Target, a galectin from Strongyloidea: MHNVFTPTVPCAIPIRETLRPGCIIDIHGRVHTGDYRNFAVELLSGPHIILHVNFRFHEEYEVVMNSHSHGCWGEEIRQCNPIGHNEPFHLRIRVRPDYYKVEVNGEVVCRYPHRYPMEAAQAVGIKGDVIIKRVEFSGFLFSVDWNEEHDYGHAGYSAYGLDHYEPPVFHESHAYNAYFC

Starting binder, a 63-residue minibinder: SDEEFDEAAAELKRLLAASGYYSPEAVEAIVAPLERARKRGKVAEVLDFIRFLVRVLERRLRR

Predicted structure:
Amino acid sequence: MHNVFTPTVPCAIPIRETLRPGCIIDIHGRVHTGDYRNFAVELLSGPHIILHVNFRFHEEYEVVMNSHSHGCWGEEIRQCNPIGHNEPFHLRIRVRPDYYKVEVNGEVVCRYPHRYPMEAAQAVGIKGDVIIKRVEFSGFLFSVDWNEEHDYGHAGYSAYGLDHYEPPVFHESHAYNAYFC
Amino acid sequence: SDEEFDEAAAELKRLLAASGYYSPEAVEAIVAPLERARKRGKVAEVLDFIRFLVRVLERRLRR
Repeated sequence: MHNVFTPTVPCAIPIRETLRPGCIIDIHGRVHTGDYRNFAVELLSGPHIILHVNFRFHEEYEVVMNSHSHGCWGEEIRQCNPIGHNEPFHLRIRVRPDYYKVEVNGEVVCRYPHRYPMEAAQAVGIKGDVIIKRVEFSGFLFSVDWNEEHDYGHAGYSAYGLDHYEPPVFHESHAYNAYFC
Repeated sequence: SDEEFDEAAAELKRLLAASGYYSPEAVEAIVAPLERARKRGKVAEVLDFIRFLVRVLERRLRR
């Protein structure tokens, strides 16, 4: 397994090996009071968002899930938000053949059907009013060193989660994708 | 070109199906947004992206 402890939010954490069924991403954190009144966990592929999981704590306490590719959001999936304000939480994203199984505190929130090839996932993005204790990657082969100092794809996400963030332009020869070629 | 797009999209569909991870419904859900982006005049960008996905899938399936 691979662990990232107390990453500063916002962040984009590299996924160093291809996602496949059996891969698990566990996120342990706590919601804090802030101006956004929400947080999001995302699976990123260049400028595209494979999976957007948005926990809202204003007006409607909902988890809103969607995908964004080629300038367009798809159909939203909404569920009740099980996370309490200022409470520790455990978010698990398990990759299955036909869907992502999204669980919060051991309860299934959604079986999110694939809308984008899982194999193209490059990073886990975390943004909003959240403090993260740990992000754990399990179910990968771990055949490469996940602790390498830098990642070309990570440079493309340098301002992720900030007001002035511009998603990287996706090109087949773009340097941040080089480790998959 | 539209011809290059059609060829790349067909190969993407073939590789997604060959993986065994995606139902026919999932394959269509993956490809439909690409077709819409093509119709909005983003052919070159979407073609580059599809070719990237094809390489990623080919690398995985050969292991």

The site centered on the target stretch from His114 to Glu119, with Asp98, His70 and Phe170 around it. The three-helix binder met it mainly through helices 2 and 3 and the loop after helix 1. All structures were modeled, and every binding outcome was a prediction rather than a measurement. Each variant was compared with the template, the best design up to that point.

## Variant 1

With Tyr21→Asp in the first loop and Leu57→Val in helix 3, the binder was predicted to bind better. Asp21 gave up the tyrosine's contact with target Met118, stayed against target Pro21 and formed a backbone-to-backbone hydrogen bond with target Asp98. Val57 kept the leucine's contact with target Glu119 and added Pro117. Smaller side chains may have let the binder settle differently, but neither mutation was tested alone. Both were carried forward.

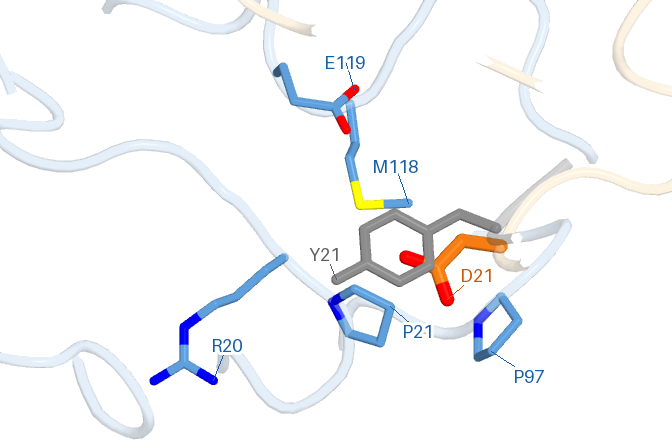
Tyr21→Asp near target Pro21, Met118 and Glu119, with the old side chain gray, the new one orange and target residues blue. In every panel, a dashed line is a polar contact in that particular model; the discussion ignores those that don't recur across predictions.

## Variant 2

Val46→Ala, in helix 3, ranked worse. Valine had rested against target His70, which alanine did not steadily reach, and the backbone bond from binder Asp21 to target Asp98 also disappeared. The lost nonpolar contact may have mattered in this template, though the effect was not purely local. Val46 was retained.

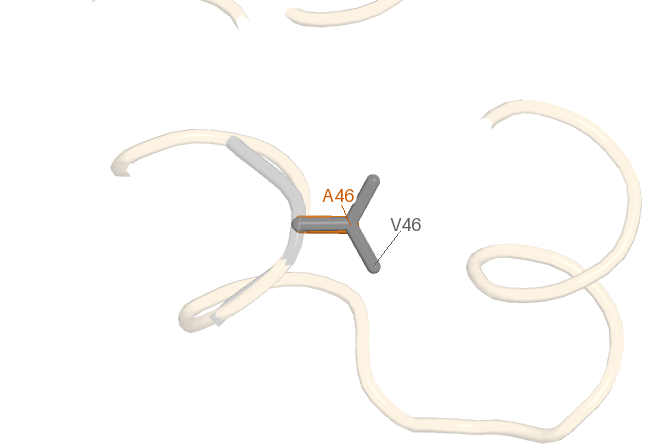
Val46→Ala, with the old binder laid onto the new pose and no target residue close enough to be drawn.

## Variant 3

Ile30→Tyr, Arg40→Lys and Val56→Leu together made binding far less likely, by the model, and no reliable complex emerged. In the template, Ile30 of helix 2 lay against target Arg115, Tyr116 and Pro117, while Arg40 met Cys72 and Val56 met Glu119. A bulky ring at the closely fitted position 30 could have crowded the interface, but the mutations were not separated. All were dropped.

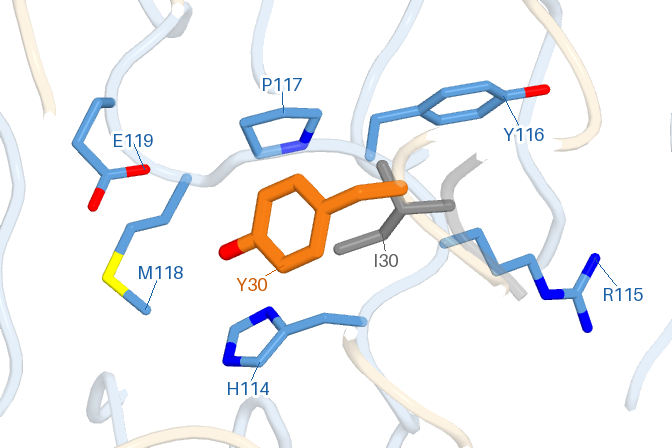
Ile30→Tyr beside target residues His114 through Glu119.

## Variant 4

Computed binding went up with Ala26→Thr in helix 2. Alanine had only grazed target Asp98, whereas threonine sat against it and formed a hydrogen bond. A hydroxyl is a natural partner for a carboxylate, which probably explained the gain, although binder Asp48 also ceased to lie close to the like-charged target Glu172. Thr26 joined the template.

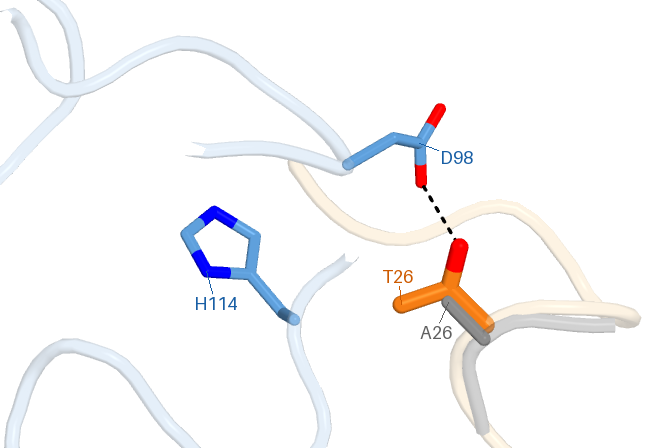
Ala26→Thr with target Asp98 and His114.

## Variant 5

The calculation strongly disfavored Leu12→Lys in helix 1 combined with Arg63→His at the C-terminus. The binder could no longer be placed with confidence. Leu12 had only brushed target Pro117 and Arg63 had no lasting partner, so the contacts explained little. A charge at position 12 might have disturbed the binder's own hydrophobic core. Neither mutation was kept.

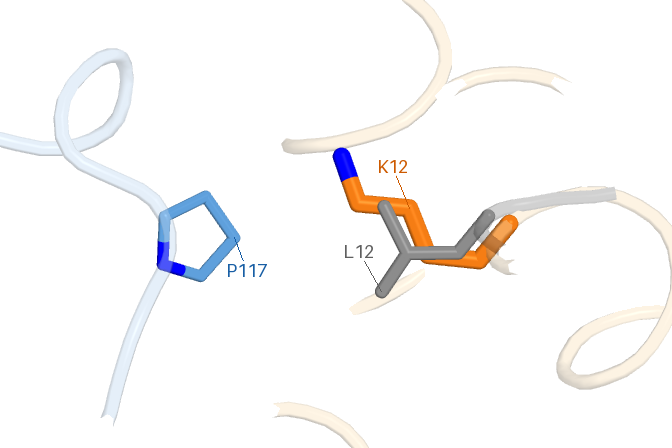
Leu12→Lys near target Pro117.

## Variant 6

Pro33→Gln, in helix 2, ranked better. Glutamine lay against target Tyr116, which proline had scarcely reached. Binder Leu34 also gained Tyr116 and Leu53 gained target Ala120, while contacts with target Asp98 thinned. The longer side chain and the removal of a proline from the helix could both have helped. This variant became the template.

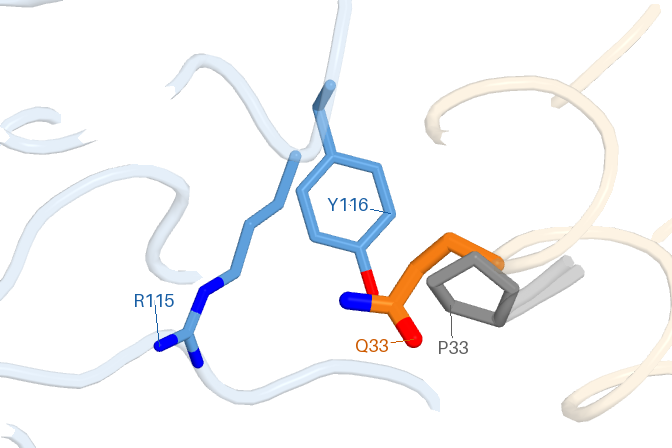
Pro33→Gln with target Arg115 and Tyr116.

## Variant 7

A variant carrying Tyr22→Gln, Gln33→Glu and Arg60→Leu was predicted to bind far worse, and its position on the target was uncertain. Tyr22, in the first loop, had contacted target His114 and hydrogen-bonded to Glu119 and the Met118 backbone. Arg60, in helix 3, had formed a salt bridge with the same Glu119. Removing both partners of that carboxylate was a plausible cause, though the new charge at position 33, formerly against target Tyr116, could have contributed. The template stood.

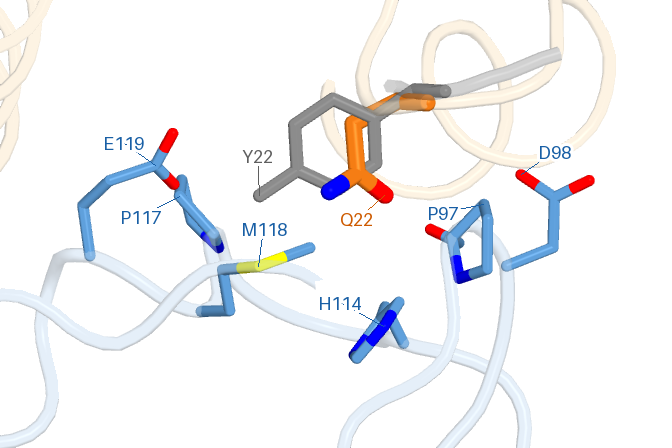
Tyr22→Gln, with the variant laid onto the earlier design's pose, near target His114, Met118 and Glu119.

## Variant 8

Arg59→Gly, late in helix 3, left computed binding essentially unchanged. Arginine had only skimmed target Phe180 and Cys181, and glycine still skimmed Phe180, so the side chain apparently contributed little in this template. The mutation was not adopted.

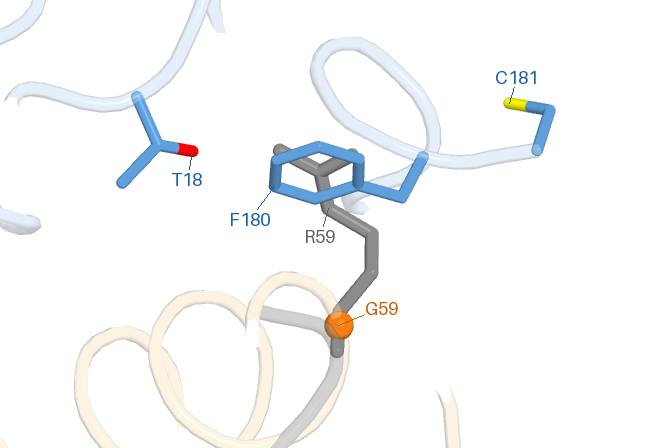
Arg59→Gly near target Thr18, Phe180 and Cys181.

## Variant 9

Computed binding fell sharply with Leu16→Glu, Ala37→Lys and Phe52→Tyr, one in each helix. No dependable binding arrangement was found. Leu16 had covered target Pro117, Ala37 had lain at the edge of His70, and Phe52 had sat against Ala120 and Phe170. Each mutation brought a charged or polar group to a nonpolar position, where shedding water could be costly, but none could be singled out. All were discarded.

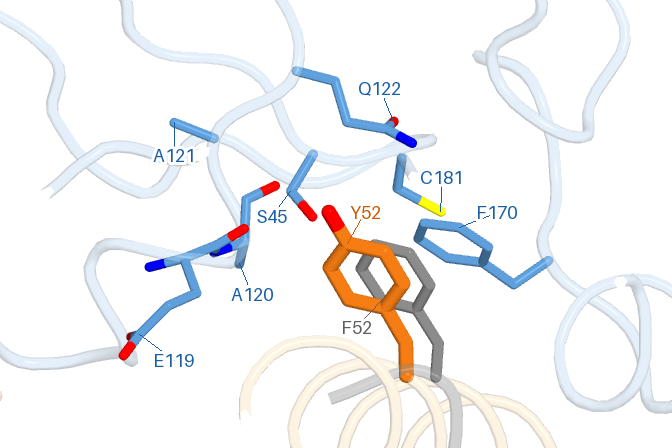
Phe52→Tyr, with the variant laid onto the earlier design's pose, near target Ala120, Gln122 and Phe170.

## Variant 10

Thr26→Pro was less likely to bind, by the model. Proline touched target Asp98 and His114 but could not replace threonine's hydrogen bond to Asp98, and the backbone bond from binder Ser23 to that residue was lost too. With threonine ranking above both alanine and proline, hydrogen bonding appeared to be what this position offered. Thr26 stayed.

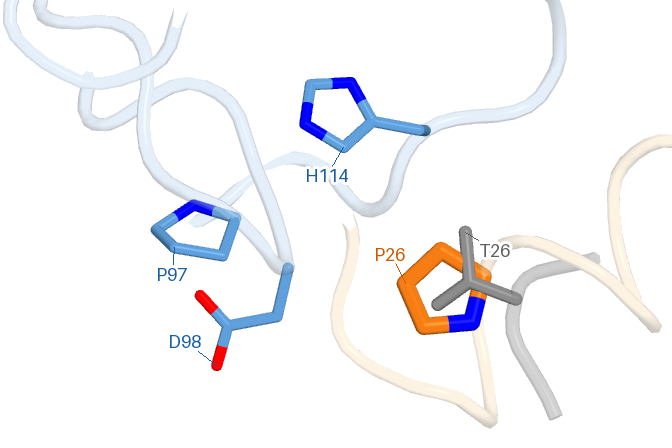
Thr26→Pro with target Pro97, Asp98 and His114.

## Variant 11

Phe52→Trp, in helix 3, ranked about level with the template. Tryptophan preserved the contacts with target Ala120 and Phe170, extended to Gln122, Ala175 and Tyr179, and hydrogen-bonded to the Ala175 backbone. There was evidently room for a larger ring, but the contacts did not explain why it brought no benefit. Phe52 was retained.

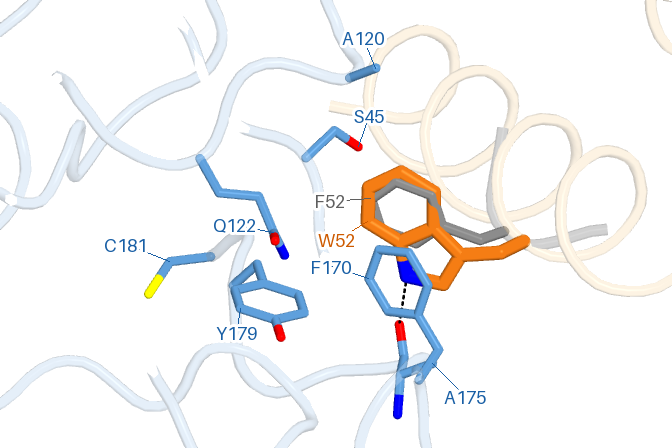
Phe52→Trp among target Ala120, Gln122, Phe170, Ala175 and Tyr179.

## Variant 12

The calculation favored Ala29→Arg and Val31→Leu in helix 2, made together with Asp48→Thr in helix 3. Where alanine had found no partner, Arg29 stretched along target Pro113 and Arg115 and hydrogen-bonded to the His114 backbone. Position 31 made no steady target contact before or after. Thr48 kept the contact with target His171 and added Phe170. Arg29 showed the clearest new interactions, but this comparison could not assign credit. All three were carried forward.

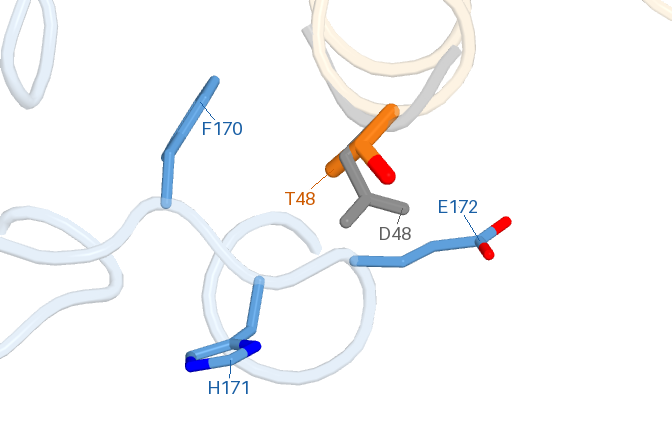
Asp48→Thr with target Phe170, His171 and Glu172.

## Variant 13

Ala44→Arg with Val46→Ala, both in helix 3, was predicted to bind about as well as the template. Neither residue at position 44 engaged the target. Ala46 retained only a slight touch on target His70, while binder Lys42 gained a hydrogen bond to the His70 backbone. That bond, or other changes since variant 2, may have offset the loss of valine, whose value thus seemed to depend on context. The pair was not kept.

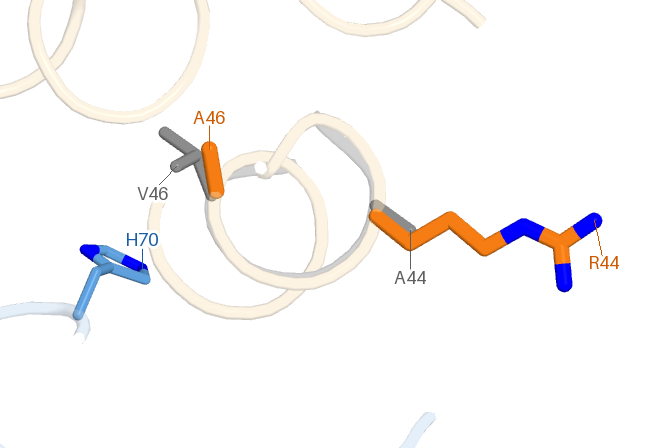
Val46→Ala and Ala44→Arg, with target His70.

## Variant 14

Pairing Ala44→Arg with Thr48→Asp made no appreciable difference to computed binding. This time Arg44 formed a salt bridge with target Glu172, while Asp48 lost the contact with His171 and only grazed Phe170. Helix 3 also lost contacts with target Ala175, Tyr176 and Phe180. Gains and losses may have canceled, or all may have been minor. The template was unchanged.

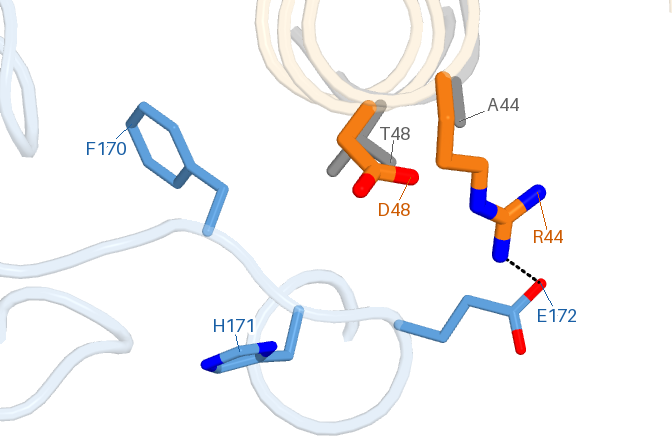
Thr48→Asp and Ala44→Arg, with target Phe170, His171 and Glu172.

## Variant 15

Thr48→Asp alone also ranked about the same. Aspartate only brushed target Phe170 and His171, where threonine had sat closely. Since this reversal cost little, the gain in variant 12 probably came from Arg29, Leu31 or both. Thr48 remained.

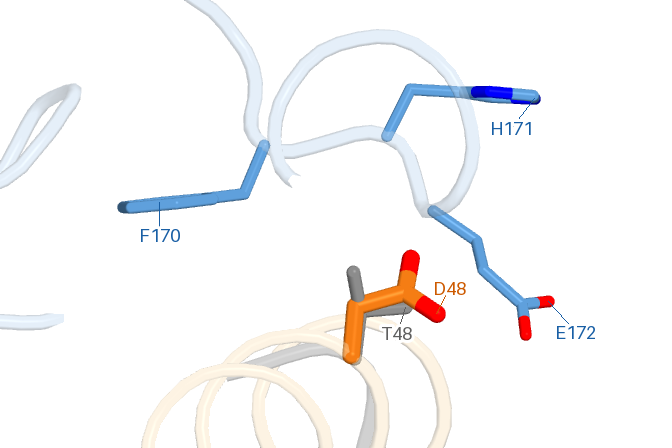
Thr48→Asp beside target Phe170, His171 and Glu172.

## Final design

The best design overall was variant 12: SDEEFDEAAAELKRLLAASGDYSPETVERILAQLERARKRGKVAEVLTFIRFLVRVVERRLRR

It carried Tyr21→Asp, Ala26→Thr, Ala29→Arg, Val31→Leu, Pro33→Gln, Asp48→Thr and Leu57→Val. It ranked far better than the starting binder, and its interface was predicted with confidence.

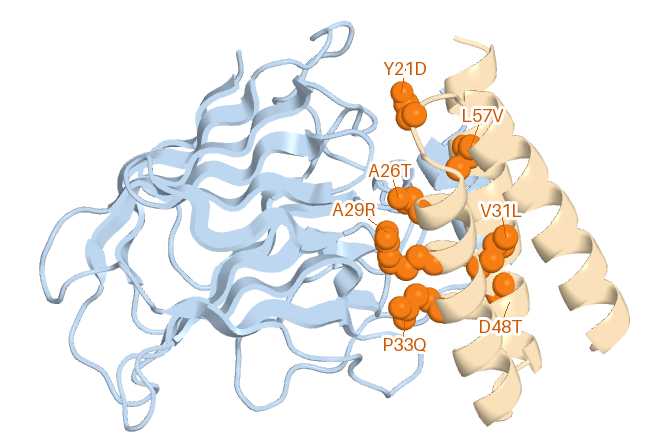
The final complex, with the target pale blue, the binder pale orange and side chains that differ from the start shown as orange spheres.

## What the predictions favored

The best-supported preferences, each from a single mutation, were a small hydrogen-bonding side chain at binder position 26, facing target Asp98, and glutamine over proline at position 33, against target Tyr116. A long side chain at 29 reaching the target His114 backbone was probably useful, and the smaller Asp21 and Val57 were favored as a pair.

The modeled interface rested on nonpolar binder residues: Leu16, Ile30 and Leu53 around target Pro117, Phe49 against Tyr116 and Phe170, and a large aromatic at 52 over Ala120 and Phe170. Binder Tyr22 and Arg60 supplied a hydrogen bond and a salt bridge to target Glu119. Valine was the safer choice at 46, beside target His70, whereas positions 44, 48 and 59 tolerated the substitutions tried.

The predictions disfavored proline at 26. The largest losses followed combinations that put charge in place of Leu12 or Leu16, enlarged Ile30, or removed the partners of target Glu119, so these were changes to avoid, although none was tested alone.